A minibinder for a DUF7290 domain-containing protein

The surface covered by this binder was a stretch of strands and their connecting loops on a DUF7290 domain-containing protein. It offered nonpolar side chains, with charged and polar groups around them.

The target sequence: MMSLKLHSMKNIITLNLDDERLIFLTVTDKNIEIANGPKTYCCPVKNWKRVTFLTLAERLKDIKLDLDVKDVQYIKNLIGYKLLR

The starting design, a 94-residue minibinder: SKVFKVLKGNSRADKINILEIIIQMAQLLIEYKKGRSGFTRKQLRRMFEYNISKHFSGKNRKKMLKVMERLMNMSLGDLERVKAEAQRRLKKLQ

In silico complex, binder last:
């Protein structure tokens, strides 16, 4: 399970996976980005409503984030919350 | 402080972005020095580097990386003073 220490700096949310890995979540007016080191998933905001939980889980695996159901849902909820602003 | 020399030659919009990032880095380092941070010093550096890379390019990126290094070597008292001065400068631009 991911260690859920987080901090928002400008439009970038940092999630602490462990002592050695940080995930960067960026939500702008145009794009949603999730970065695991050099590996990044990017989705236009206009396409986000079509991204299901399962699709997100698969895209996170593509960037080497094989996360528990709870952690994938947590990330999806964070993005949803940021978009409602 | 020499930290604010990075503002020279930058637009109002760029100065605002610079000052906001300085304030946020200083605040995180203050919390770290008070033992209130959920991040290690190494993690804070990686956060700052990532933020700087996403918000700045060219000479400004290099200058902001130098600002980061200066802040990371400051005492708690110096960090508090830099944060306060950055907040004062930001208020005058808004």
């Amino acid at each position: 399970m991911m260690s859920l220490k987080l901090h928002s700096m400008k439009n970038i949310i940092t999630l602490n996976l462990d002592d050695e890995r940080l995930i960067f979540l960026t939500v702008t007016d145009k794009n949603i980005e999730i970065a695991n080191g050099p590996k990044t998933y990017c989705c236009p905001v206009k396409n986000w409503k079509r991204v299901t939980f399962l699709t997100l889980a698969e895209r996170l695996k593509d960037i080497k984030l094989d996360l528990d159901v709870k952690d994938v849902q947590y990330i999806k909820n964070l993005i949803g919350y940021k978009l409602l602003r | 402080s020499k930290v604010f020399k990075v503002l020279k030659g930058n637009s109002r919009a760029d100065k605002i972005n610079i000052l906001e990032i300085i304030i946020q880095m200083a605040q995180l380092l203050i919390e770290y020095k008070k033992g209130r941070s959920g991040f290690t010093r190494k993690q804070l550096r990686r956060m700052f580097e990532y933020n700087i890379s996403k918000h700045f390019s060219g000479k400004n990126r290099k200058k902001m990386l130098k600002v980061m290094e200066r802040l990371m070597n400051m005492s708690l008292g110096d960090l508090e003073r830099v944060k306060a001065e950055a907040q004062r400068r930001l208020k005058k631009l808004q």

Every structure and binding outcome here was computed, with no affinity measurement behind it.

At the start, the binder's second helix lay along target H7, M9 and K10. Its third helix reached from target D19 and L22 across to I12 and E33, and the loop between them set binder F39 against the strands. Each variant was built from the best design so far and compared with it.

1. K42M with Q43F made predicted binding much weaker. Binder K42 had no lasting contact, but Q43 had hydrogen-bonded to target N16 and the D19 backbone, which phenylalanine's side chain cannot do. The variant could not be placed reliably, leaving each change's share unknown.

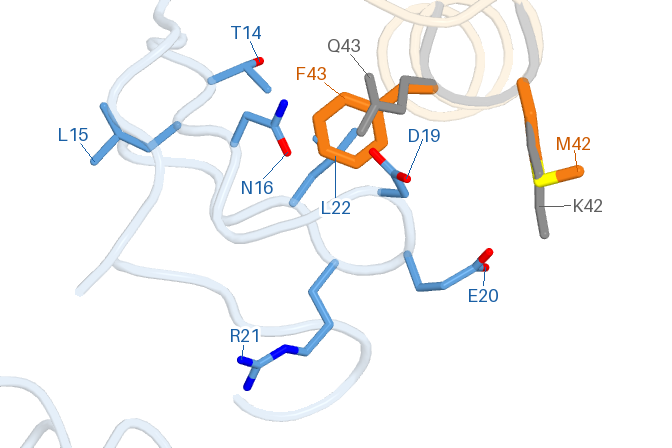
Q43F and K42M overlaid on the earlier pose near target N16, D19 and L22, with old side chains gray, new ones orange and target residues blue. The close-ups each come from a single predicted structure, whose polar contacts are dashed; the description keeps to bonds found in a majority of the models.

2. I21V with Q43V gave a poorer predicted binder. Valine shortened the side chain beside target K10 and removed the amide that had reached target N16 and D19. Either loss might have mattered, and the new contacts were uncertain.

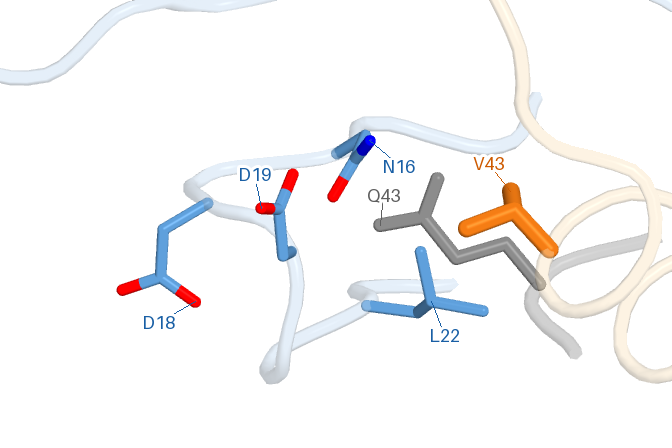
Q43V beside target N16, D18, D19 and L22.

3. With N17R, F39M and F48V, predicted binding was far weaker. Binder N17 had hydrogen-bonded to target K10, F39 had covered target L6, H7 and T14, and F48 had touched target M9. No dependable complex emerged; charge repulsion and the loss of aromatic packing were both plausible causes.

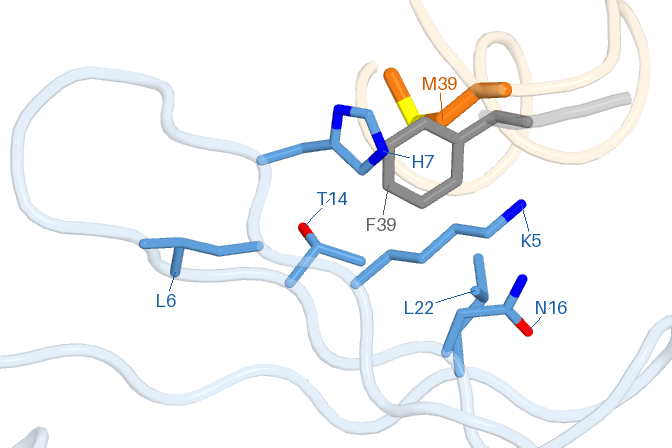
F39M near target L6, H7 and T14.

4. H55E alone weakened predicted binding. The histidine had rested against target K10 and hydrogen-bonded to target N11. Glutamate might seem a natural partner for lysine, but no clear binding arrangement resulted, suggesting that opposite charge could not replace the ring's fit.

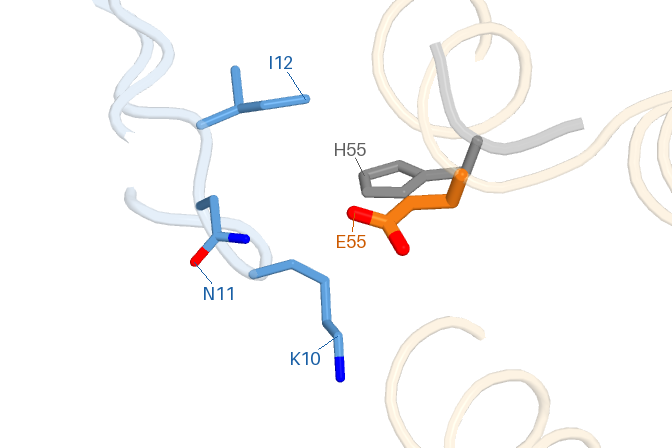
H55E beside target K10, N11 and I12.

5. H55S also produced a poorer predicted binder, with an uncertain placement. Serine can hydrogen-bond, but was probably too short to both reach target N11 and lie against K10 as histidine had.

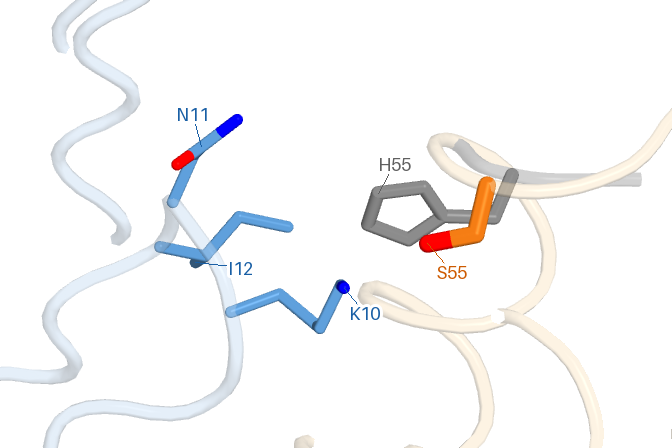
H55S beside target K10, N11 and I12.

6. Combining I21A, F39H and N51D left predicted binding much weaker. The original residues had touched target K10, the strands around H7, and the M9 and I12 pair, respectively. The complex was unresolved, though less nonpolar surface and a charge beside M9 and I12 were possible liabilities.

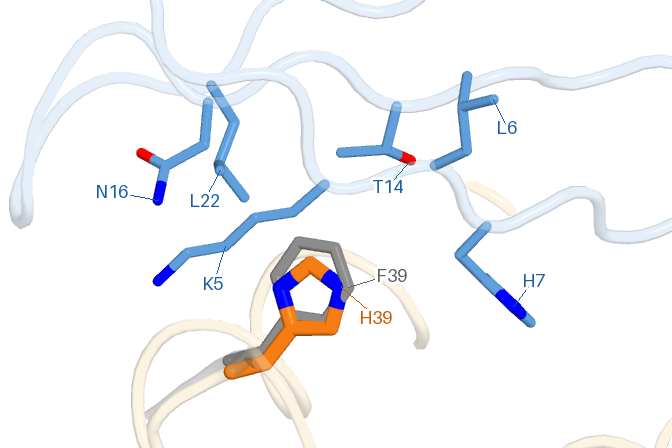
F39H near target L6, H7 and T14.

7. I21V, M25K and Y50R made a far poorer predicted binder. Besides trimming the side chain by target K10, they put positive charges where binder M25 had met target M9 and Y50 had covered target I12, F24 and A35. Burying charge there would probably be costly, but no trustworthy model showed it.

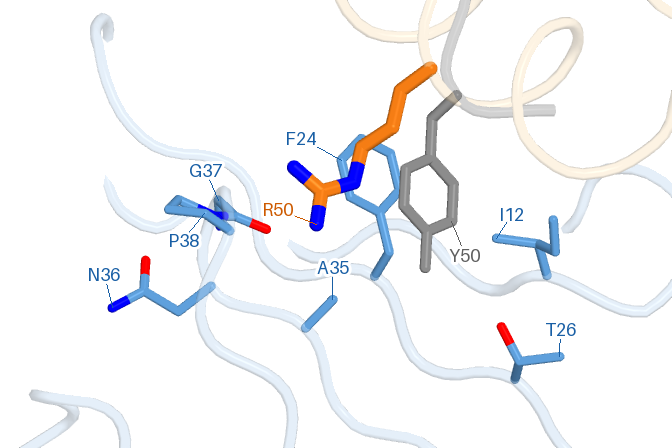
Y50R overlaid on the earlier pose near target I12, F24 and A35.

8. After N51M, predicted binding was weaker. Asparagine had sat against target M9 and I12, nonpolar neighbours that ought to suit methionine. The longer chain may not have fitted, although its position could not be established.

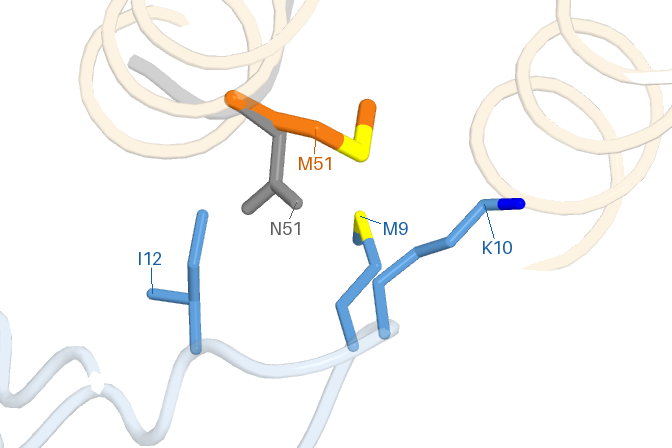
N51M beside target M9, K10 and I12.

9. G38Y, R46W and M47L together weakened predicted binding sharply. Binder G38 had only grazed target K5 and N16, R46 had hydrogen-bonded to the target E20 backbone, and M47 had lain against target H7 and T14. Added rings and a branched chain might have crowded this region, but the docking was too uncertain to tell.

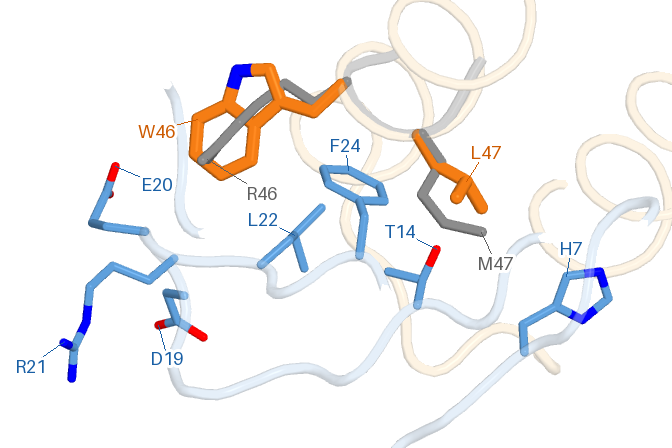
M47L and R46W overlaid on the earlier pose near target H7, T14 and E20.

10. The variant carrying E20D, F39Y and K54V was a much poorer predicted binder. Binder E20 had formed a salt bridge with target K10, and binder K54 with target E33. The changes shortened the acid, removed the positive charge and added a hydroxyl near target H7. Without a credible complex, none could be singled out.

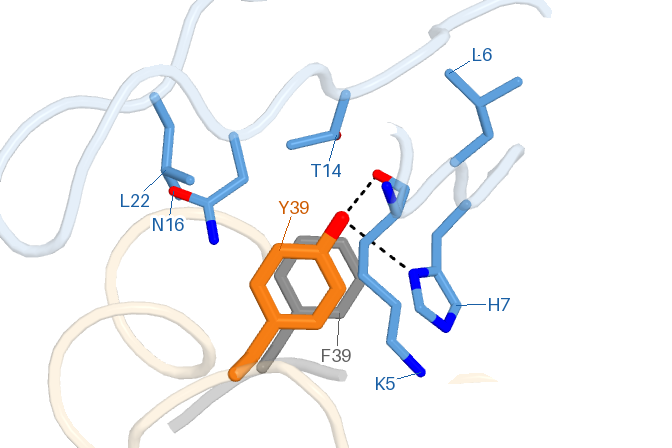
F39Y near target L6, H7 and T14.

11. Q43R by itself made predicted binding far weaker. Glutamine had bonded to target N16 and D19 while touching L22. Despite the acidic target loop nearby, arginine yielded no settled placement, suggesting that this spot could not accommodate a long, charged side chain.

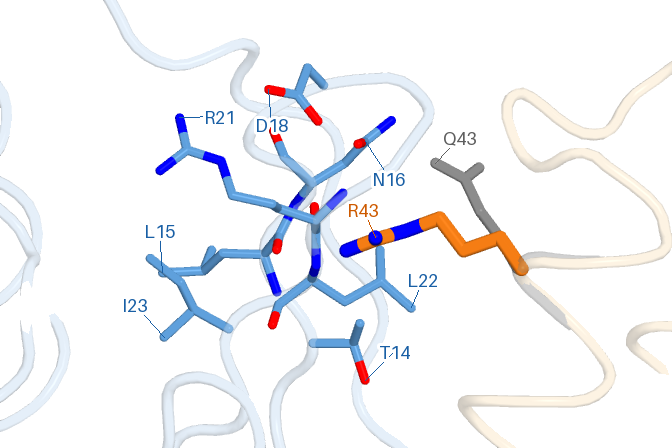
Q43R overlaid on the earlier pose near target N16, D18 and L22.

12. Q24W and Y50V resulted in a far poorer predicted binder. Binder Q24 had touched target M9 and hydrogen-bonded to the K10 backbone, while Y50 had covered target I12, F24 and A35. Crowding at the first site or a gap at the second could have been responsible; the new geometry remained unclear.

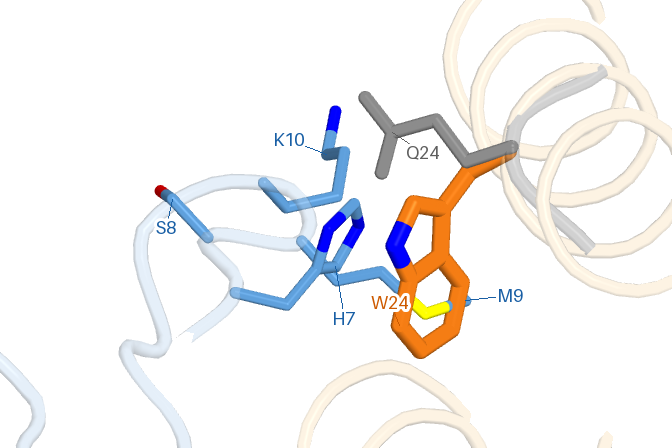
Q24W overlaid on the earlier pose near target H7, M9 and K10.

13. Q24D with N51V strengthened predicted binding, and both were carried forward. Binder D24 still touched target M9 but lacked glutamine's hydrogen bond to the K10 backbone. Binder V51 kept the contacts with target M9 and I12. A compact nonpolar side chain plausibly suited that pair, though neither change was tested alone.

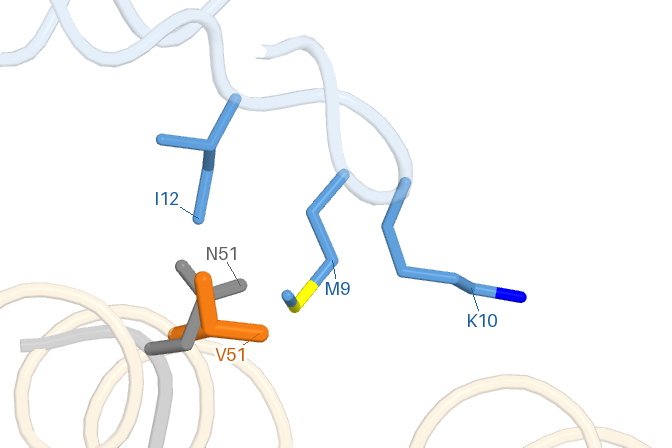
N51V beside target M9, K10 and I12.

14. I21V, this time alone, gave weaker predicted binding. Valine still touched target K10, as isoleucine had, and binder Q43 gained a hydrogen bond to the target D18 backbone. These contacts did not explain the decline.

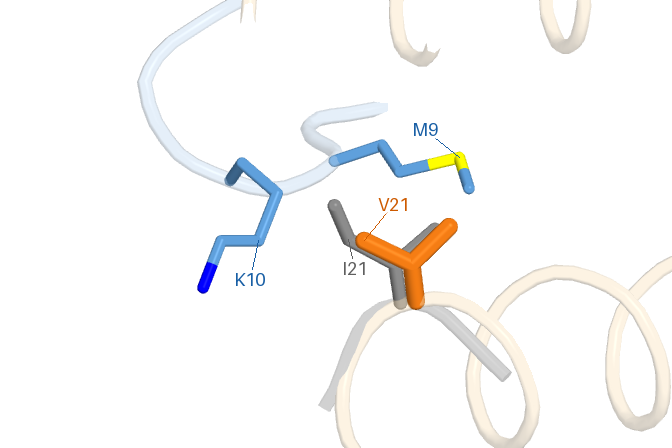
I21V beside target M9 and K10.

15. With M25F and H55F, the design became a much poorer predicted binder. Binder M25 had by then only brushed target M9, while H55 had touched target K10 and bonded to N11. Phenylalanine kept a ring at 55 but could not supply that hydrogen bond, and it added bulk at 25. The variant had no well-defined position on the target.

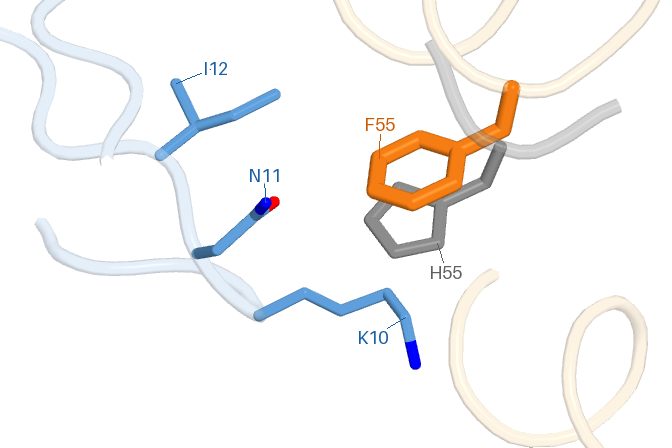
H55F beside target K10, N11 and I12.

16. G38N, F39Y and H55W left predicted binding far weaker. The backbone hydrogen bond from binder position 38 moved from target N16 to K5. Binder Y39 bonded to the target K5 and H7 backbones and still touched H7, but lost phenylalanine's packing with L6, N16 and L22. Binder W55 stayed against target K10, bonding to its backbone instead of to N11. Binder Q43 and R46 also gained bonds to the target backbone, so new hydrogen bonds apparently failed to make up for what was lost.

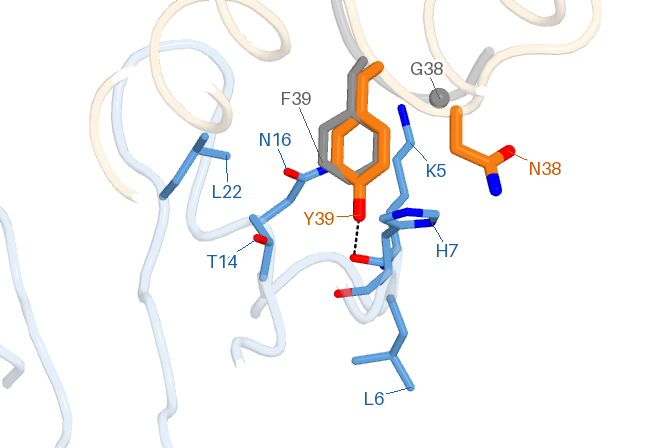
F39Y and G38N near target K5, L6, H7, N16 and L22.

17. D24Q, Q43F and R46M made a much poorer predicted binder. These restored glutamine beside target M9, removed the amide bonded to target N16 and D19, and replaced the arginine lying against target L22. No reliable structure resulted, but the outcome echoed the earlier variant containing Q43F.

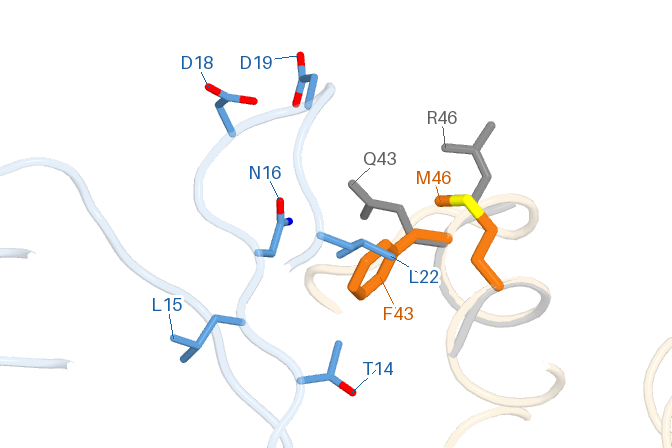
Q43F and R46M overlaid on the earlier pose near target N16, D19 and L22.

18. I21T made predicted binding stronger and was kept. Isoleucine had leaned on target K10, whereas threonine only skimmed M9 and K10. Binder V51 now reached target K10, and binder H55 bonded to the K10 backbone instead of to N11. Since the similarly sized valine had fared worse, threonine's polarity may have mattered more than its size, perhaps letting this charged loop settle differently.

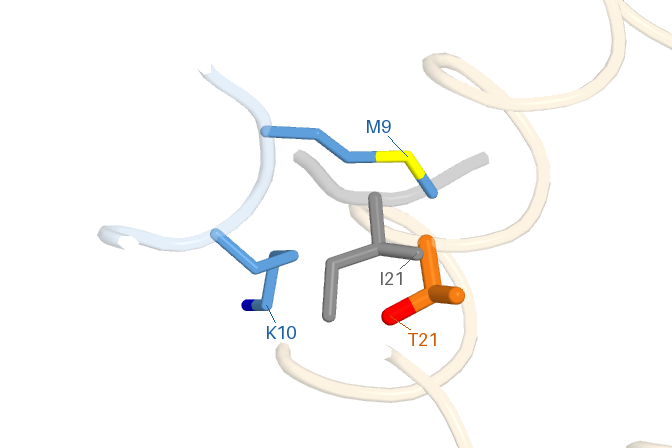
I21T beside target M9 and K10.

19. L28A, Q43N and Y50F gave a better predicted binder, and all were retained. Binder A28 still touched target H7. Binder N43 lost the bond to target N16 but kept the D19 backbone bond and L22 contact. Binder F50 still covered target I12 and F24, though no longer A35. Elsewhere, binder R46 bonded to the target E20 backbone, H55 returned from the K10 backbone to N11, and F39 exchanged target L22 for L6. Smaller side chains may have eased the fit, but no single change could be credited.

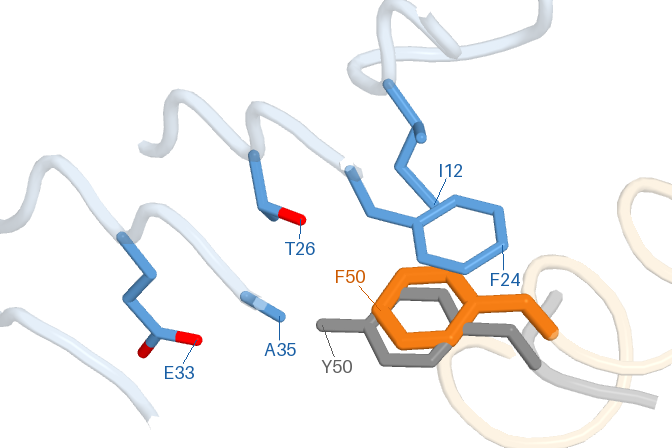
Y50F near target I12, F24 and A35.

That last variant was the best overall. With I21T, Q24D, L28A, Q43N, Y50F and N51V, it was a far better predicted binder than the start, and its interface was modelled with confidence.

The final sequence: SKVFKVLKGNSRADKINILETIIDMAQALIEYKKGRSGFTRKNLRRMFEFVISKHFSGKNRKKMLKVMERLMNMSLGDLERVKAEAQRRLKKLQ

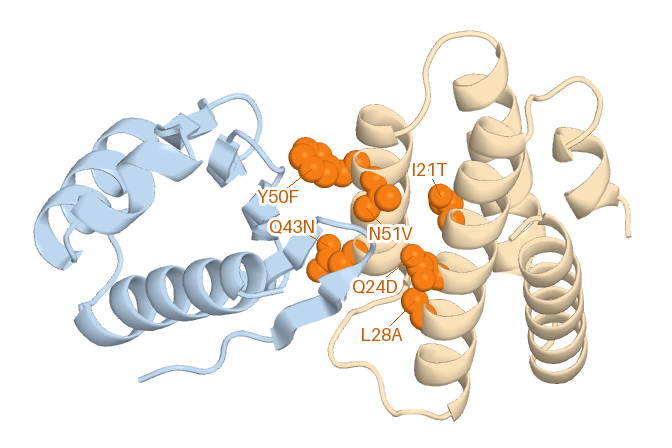
The whole final complex, with the target pale blue, the binder pale orange and side chains differing from the start as orange spheres.

For this target, the predictions favored nonpolar cover over the strands: binder F39 and M47 over target H7 and T14, M25 and F48 against target M9, an aromatic ring at 50 over target I12 and F24, and a compact valine at 51 between target M9 and I12. Short side chains served at binder 24 and 28. Most of these preferences rested on combined changes, so their individual weights remained uncertain.

Around that patch, the predictions favored well-fitted polar groups: an amide at binder 43 for the target D19 backbone, histidine at 55 for target K10 and N11, and threonine at 21. Binder N17 and E20 also held target K10, R46 bonded to the target E20 backbone, and K42 and K54 formed salt bridges with target E20 and E33, respectively. The clearest things to avoid, each a poorer predicted binder when tried alone, were arginine at 43, methionine at 51, valine at 21, and glutamate or serine at 55. Variants that replaced F39 or put charge against the nonpolar patch at 25, 50 or 51 were also disfavored, though always alongside other changes.